# Varying a minibinder against ribonuclease VapC

The target is ribonuclease VapC from Actinomycetes: MIYLDTAALVKLIRHEAESAALVDWLDERQGTVLVTSTLAEVEVSRALLRSDPGLLTDVPAVMARVAKYEIDDVVRRTAAAYPSPDLRSLDAIHLATAHAVFGRQLTSFVTYDKRLLAVAEALGLPTDSPGAAGPATP

The starting binder is: SEEEEYRRLAESAADLFRAARRMSNPQSRDFFLQSIAPELKGPVIDEDEDRALRARIDEFRDGSGEVDVDAYERFLMDYLARR

Backbone model:
């Protein structure tokens, strides 16, 4: 299973620098189910309303291709219990959904947030950020 | 041992079926249910067998087209137990 957070889902709707690489990366993995949180249904629409409201009509087609898991008791308890004080609540929900629900069956946790990647890696999750450049220092 | 491997597969299957029941809508549940047999791959289920098992999920659909999750779980767990 491939977990896509909100930023990854937005890149499938809005063209960004990483979008072509992400699409190619997913096309190479067509046999793997895409999963996310029901939180992403809210976040994707809210993000596009702020940046590109004309793209809101494309949201249903993209979200229809992704299985969406409820924010249930397991997710809420796990998200609340992460010790890192810098982990934001919405990121903790994504992380808890990927980690506590799918765990060992997860092929990748896909995010572009460097802090969230570091927490996911510390938990032993496989992670990817297709098309992301490494840190550049001018 | 084979018994420990089956126990681990059974625990993984139980977790995956619990997750399927917590999907937000029938379409998400259907996508996820179709992935369960592939996610249990190991020395027991090869690629040809997995393809055949995925095709059999349609046997557990009701008149609305929704999968009877309890019936499909029983089928898949019985199948794994016989391996």
């Amino acid at each position: 299973m491939i977990y896509l957070d909100t930023a990854a889902l937005v890149k499938l709707i809005r063209h960004e620098a990483e979008s072509a690489a992400l699409v190619d990366w997913l096309d190479e993995r067509q046999g793997t189910v895409l999963v996310t949180s029901t939180l992403a249904e809210v976040e994707v629409s809210r993000a596009l309303l702020r940046s590109d409201p004309g793209l809101l009509t494309d949201v249903p087609a993209v979200m229809a291709r992704v299985a969406k898991y409820e924010i249930d008791d397991v997710v809420r308890r796990t998200a609340a219990a992460y010790p890192s004080p810098d982990l934001r609540s919405l990121d903790a929900i994504h992380l808890a959904t990927a980690h506590a629900v799918f765990g060992r069956q997860l092929t990748s946790f896909v995010t572009y947030d460097k802090r969230l990647l570091a927490v996911a890696e510390a938990l032993g999750l496989p992670t990817d950020s297709p098309g992301a450049a490494g840190p550049a220092t001018p | 041992s084979e018994e420990e491997e089956y126990r681990r597969l059974a625990e993984s299957a139980a977790d995956l079926f619990r997750a399927a029941r917590r999907m937000s809508n029938p379409q998400s549940r259907d996508f996820f249910l179709q992935s369960i047999a592939p996610e249990l791959k190991g020395p027991v289920i090869d690629e040809d067998e997995d393809r055949a098992l995925r095709a059999r999920i349609d046997e557990f659909r009701d008149g609305s087209g929704e999968v009877d999750v309890d019936a499909y779980e029983r089928f898949l767990m019985d199948y794994l137990a016989r391996r």

All structures and binding effects described here are computed predictions, not measurements.

## M23→Q

Binder M23 sits in the loop between helices 1 and 2, resting against the target's A67, Y69 and F102. For binding, M23→Q is predicted to be harmful, so the starting design remains the incumbent, the best so far. The variant has no reliable bound model, but a polar amide probably suits this hydrophobic patch poorly.

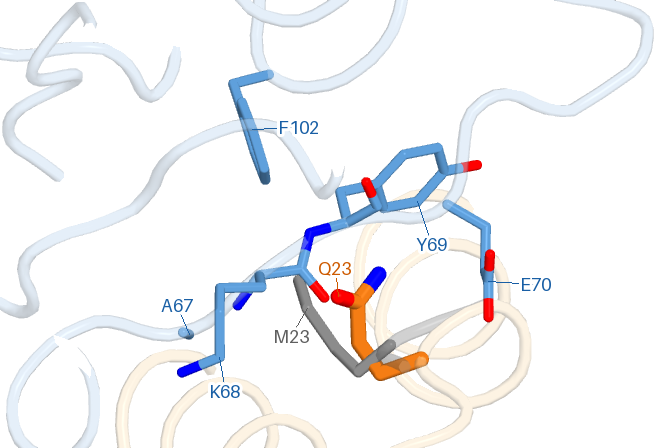
M23→Q overlaid on the starting pose, with the old side chain gray, the new one orange, and target residues including A67, Y69 and F102 blue. In every panel, a dashed line is a polar contact in that particular model; the text goes by what most predictions agree on, which may be fewer bonds.

## F31→L

On binder helix 2, F31 lies against target A64 and R65. Following F31→L, the binder is expected to bind more tightly, and it becomes the incumbent.

Leucine contacts target R65, V66 and A67, and may fit this stretch better than a rigid ring does. The binder's loop region adjusts too: R22 gains a salt bridge to target D73 and S24 a hydrogen bond to target E70, while both lose their hydrogen bonds to the target backbone.

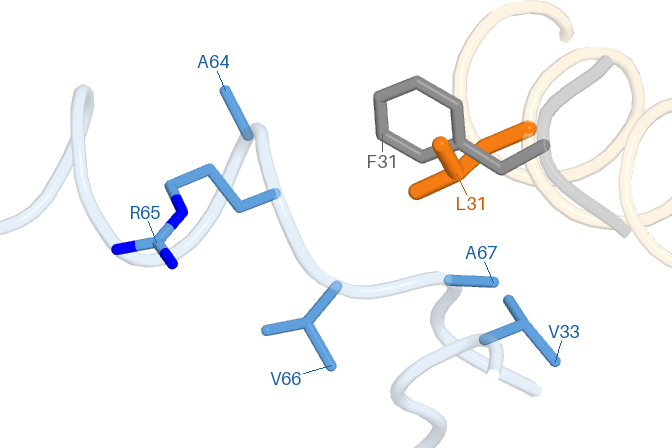
F31→L beside target A64, R65, V66 and A67.

## L31→D

Aspartate puts a negative charge where the binder's leucine meets target R65, V66 and A67. In the predictions, L31→D seems to hurt badly, and leucine stays. No trustworthy pose emerges. Even with target R65 nearby, pulling a carboxylate away from water probably costs more than any charge attraction repays.

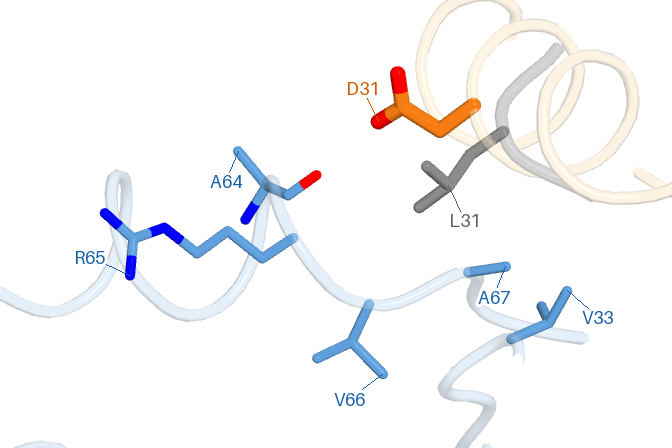
L31→D with target R65, V66 and A67.

## L31→A

Alanine trims the same leucine to a methyl group. With L31→A, the binder likely ranks far below the incumbent, so the change is dropped. Its placement is uncertain, but being nonpolar appears insufficient here: the side chain presumably also needs enough length to reach the target.

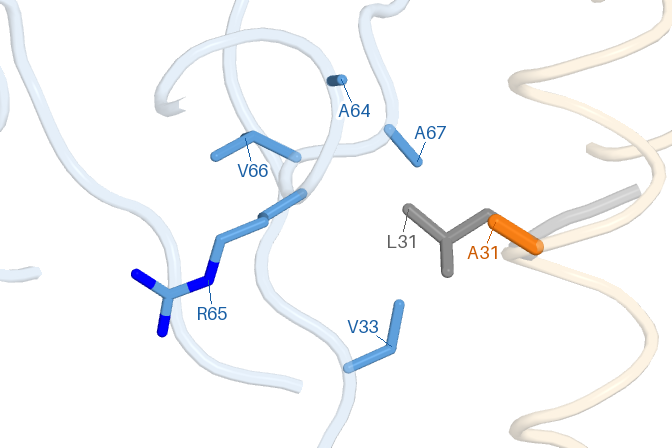
L31→A overlaid on the incumbent's pose near target R65, V66 and A67.

## M23→V

Valine offers a short, branched replacement for the binder methionine on target A67, Y69 and F102. Our model suggests that M23→V severely hinders recognition of the target, and methionine is kept. The new contacts cannot be assigned reliably, though valine may be too short to span the patch.

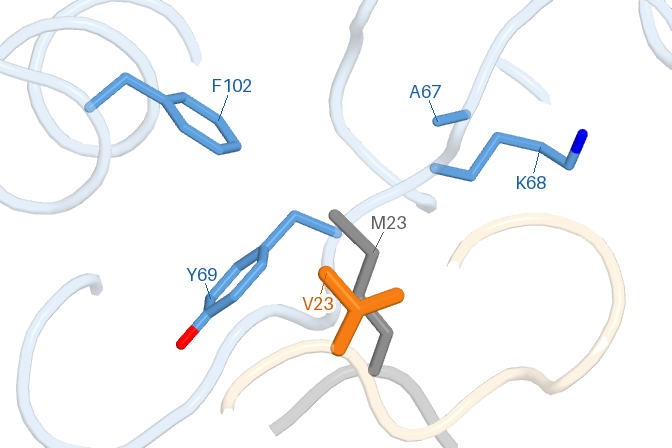
M23→V among target A67, K68, Y69 and F102.

## D15→W

D15, on binder helix 1, forms a salt bridge with target R104. D15→W is computed to be detrimental to binding and is set aside. Tryptophan lies against target V101, F102 and Q105, while target R104 loses its bridges to both binder D15 and E11. The bulky ring's new packing apparently fails to compensate.

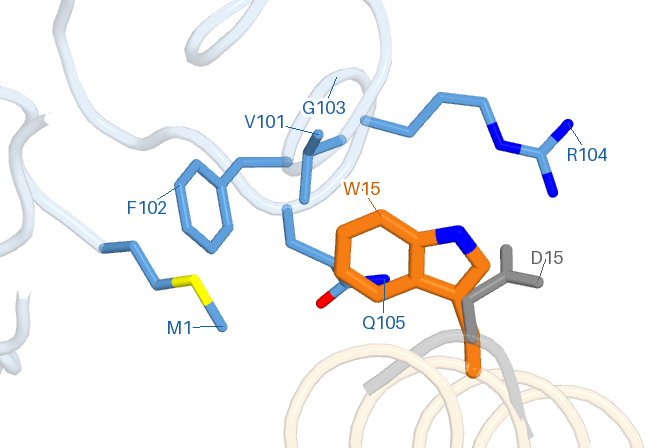
D15→W near target V101, F102, R104 and Q105.

## M23→L

Leucine is close in size to binder M23, which covers target A67, Y69 and F102. Following M23→L, the binder is predicted to bind much less tightly, so the incumbent stands. There is no dependable structure to inspect. Taken with glutamine and valine, the result suggests a need for a side chain that is nonpolar, flexible and unbranched.

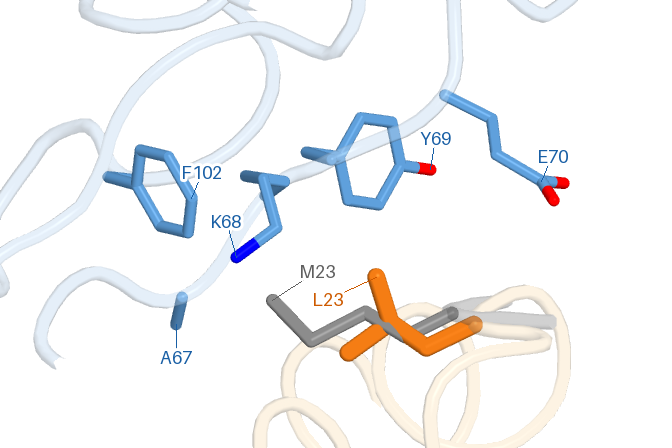
M23→L beside target A67, Y69 and F102.

## L16→I

L16, on binder helix 1, leans on target Q105. The L16→I change seems to hurt modelled binding and is not kept. Isoleucine touches target M1 instead, and the bridge from binder E11 to target R104 disappears. Branching closer to the backbone may alter how this helix sits on the target.

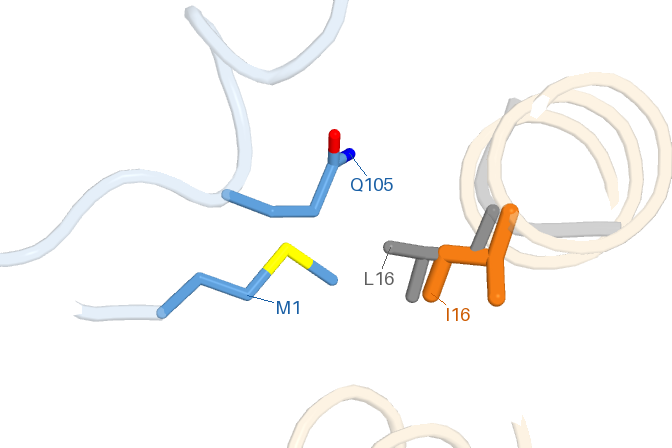
L16→I with target M1 and Q105.

## D15→R

This change reverses the charge of binder D15, the partner of target R104. With D15→R, the binder likely ranks above the incumbent, and it takes over.

Arginine only grazes target Q105. Binder S24 regains its hydrogen bonds to the backbone of target K68, while the links from binder E11, R22 and S24 to target R104, D73 and E70, respectively, are lost. The restored backbone pairing may be what matters, since arginine's own contact explains little.

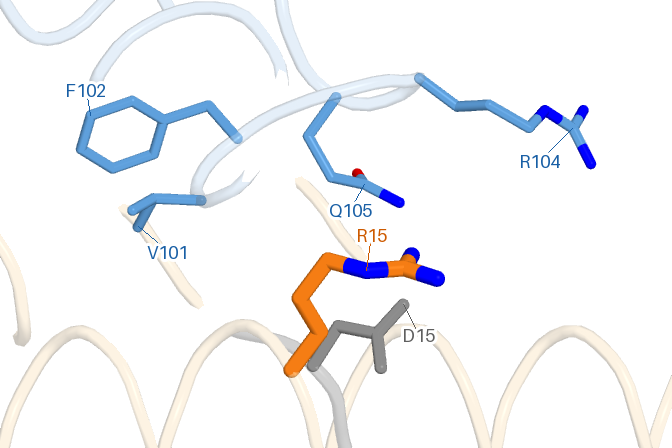
D15→R near target V101, F102, R104 and Q105.

## F32→M

F32, on binder helix 2, nestles among target M1, V33, V35 and F102. Our model suggests that F32→M hinders recognition, so phenylalanine stays. Methionine keeps contact with target M1 and F102 but misses both valines. A slender chain probably fills this hydrophobic area less completely than a broad ring.

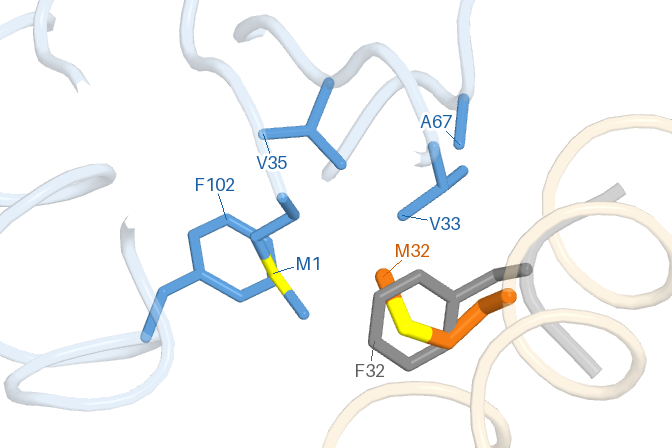
F32→M among target M1, V33, V35 and F102.

## E39→D

Farther along binder helix 2, E39 brushes target M1 and Q105. E39→D, which keeps the charge but shortens the side chain, is predicted to harm binding and is rejected. Aspartate makes faint contact with target M1 and V33. Reach may matter, but such light contacts give no clear explanation.

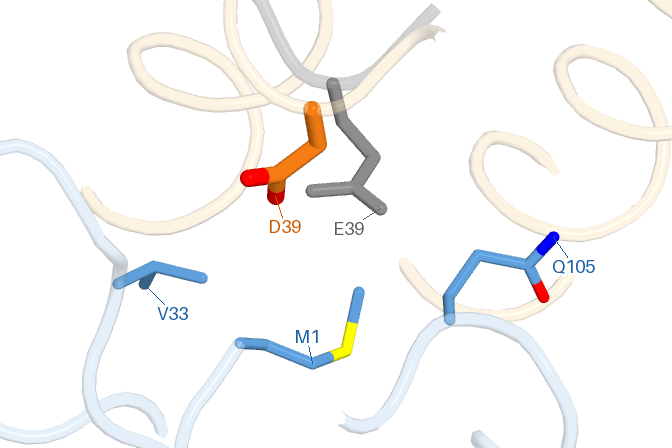
E39→D with target M1, V33 and Q105.

## S12→I

S12, on binder helix 1, hydrogen-bonds to target Q105. Following S12→I, the binder is expected to hold the target more tightly, and the change is carried forward. Isoleucine packs against that same glutamine. Covering its surface may be worth more than a hydrogen bond that water could also supply.

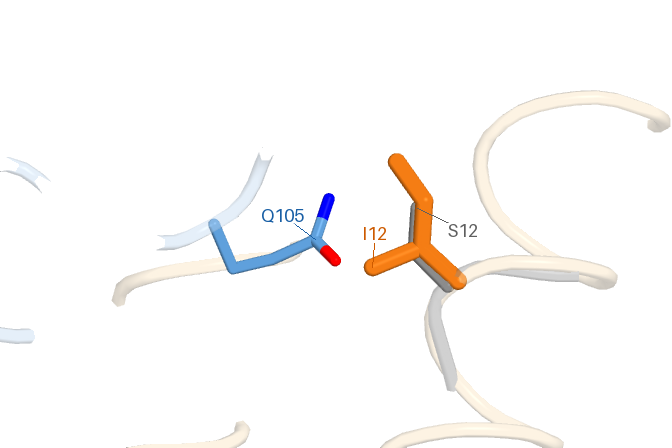
S12→I beside target Q105.

## I12→N

Asparagine returns a polar group to the spot where binder I12 meets target Q105. The I12→N change seems to hurt predicted binding, so isoleucine remains. Asparagine hardly reaches the glutamine, and binder L16 loses a contact with target M1. As with serine, polarity looks less useful here than nonpolar bulk.

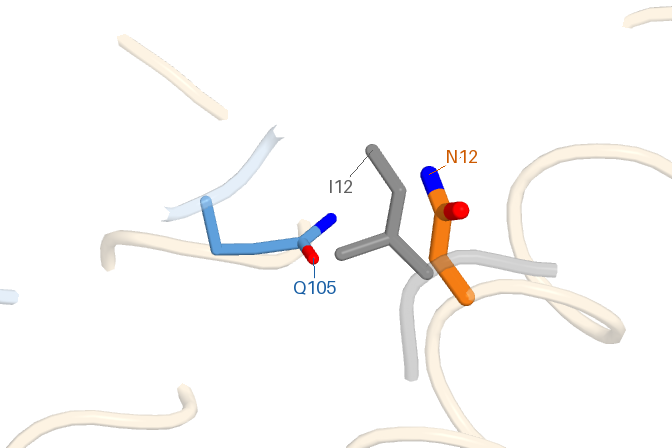
I12→N beside target Q105.

## S28→M

S28, on binder helix 2, tucks against target A67 and K68 and hydrogen-bonds to the latter's backbone. With S28→M, the binder likely ranks far below the incumbent, and serine is retained. The modelling settles on no convincing arrangement. Methionine lacks the hydroxyl for that bond and is probably too large for the space.

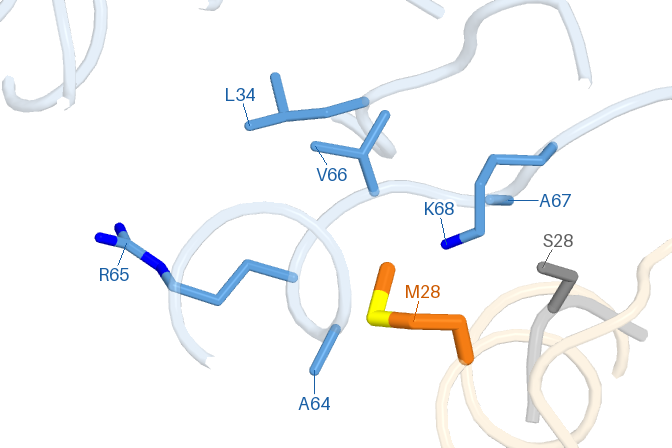
S28→M near target V66, A67 and K68.

## Q27→L

Next door on binder helix 2, Q27 rests on target A64. Our model suggests that Q27→L has little effect on recognition, and the incumbent is unchanged. Leucine also touches target A64, although binder L31 loses contact with target V66. Either side chain seems able to provide this modest packing.

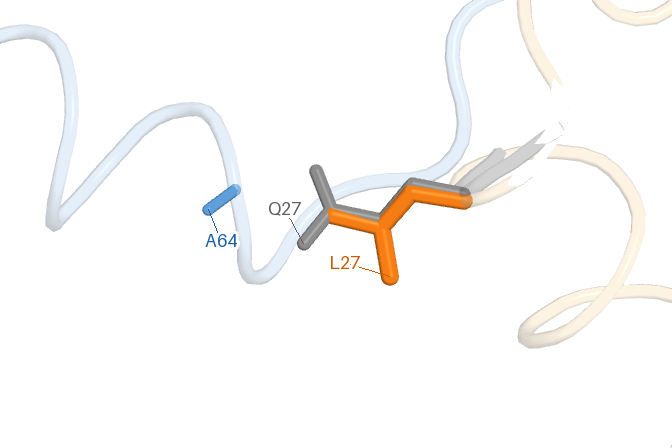
Q27→L with target A64.

## S24→L

In the binder's loop, S24 hydrogen-bonds to the backbone of target K68 through both its backbone and its side chain, and touches target E70. S24→L is predicted to be very harmful to binding and is discarded. The bound geometry is unresolved, but replacing the hydroxyl with a bulky hydrocarbon plausibly disrupts the close pairing of the chains.

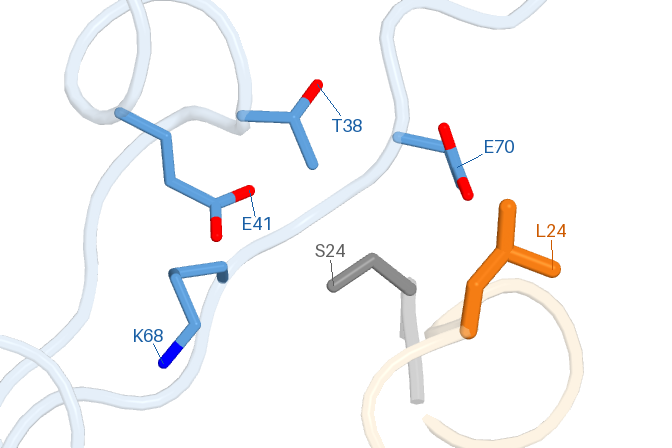
S24→L overlaid on the incumbent's pose near target T38, E41, K68 and E70.

## N25→D

Binder N25, also in the loop, makes only glancing contact with target K68. Following N25→D, the binder is predicted to bind more tightly, and the change is kept.

Aspartate forms a salt bridge with that lysine, which also gains packing from binder M23 and a hydrogen bond from binder S28. Binder Q27 and L31 let go of target A64 and A67, respectively. Adding a complementary charge with almost no change in shape probably helps anchor the loop.

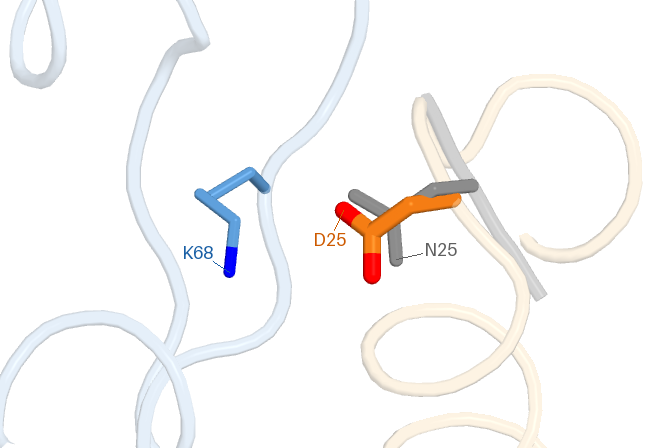
N25→D beside target K68.

## F31→L, D15→R, S12→I and N25→D together

The best design overall carries these four changes. It ranks far above the start in predicted binding, and its interface is modelled with confidence.

Its sequence is: SEEEEYRRLAEIAARLFRAARRMSDPQSRDLFLQSIAPELKGPVIDEDEDRALRARIDEFRDGSGEVDVDAYERFLMDYLARR

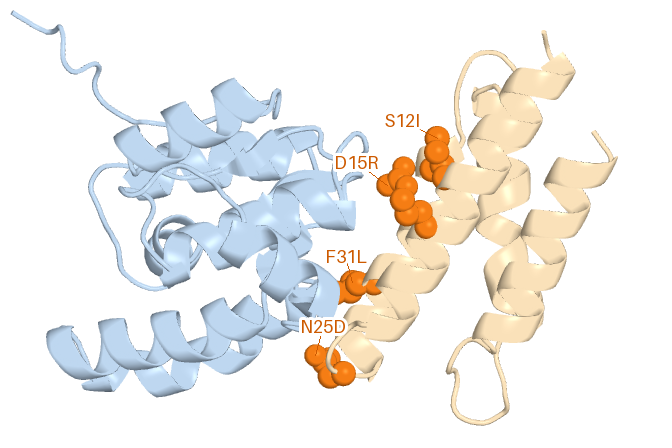
The final complex, with the target pale blue, the binder pale orange and side chains that differ from the start as orange spheres.

## What VapC wants from a binder

The predictions favor a loop fitted closely along target residues A67 to E70. Binder R22 and S24 pair with the target backbone, and small serines at 24 and 28 add hydrogen bonds. Complementary charges flank this pairing: binder R22 meets target E70 and D72, and binder D25 meets target K68.

The nonpolar positions each favor a particular shape. Binder position 23 prefers flexible methionine against target A67, Y69 and F102, position 31 a medium-sized leucine against target R65 and V66, and position 32 a broad phenylalanine against target M1, V35 and F102. On binder helix 1, isoleucine at 12 and leucine at 16 cover target Q105 and M1. Arginine at 15 and glutamate at 39 are also preferred in the binder, for less clear reasons.

The largest predicted penalties mark what to avoid in the binder: bulk at 24 or 28, branching at 23, and a tiny or acidic side chain at 31.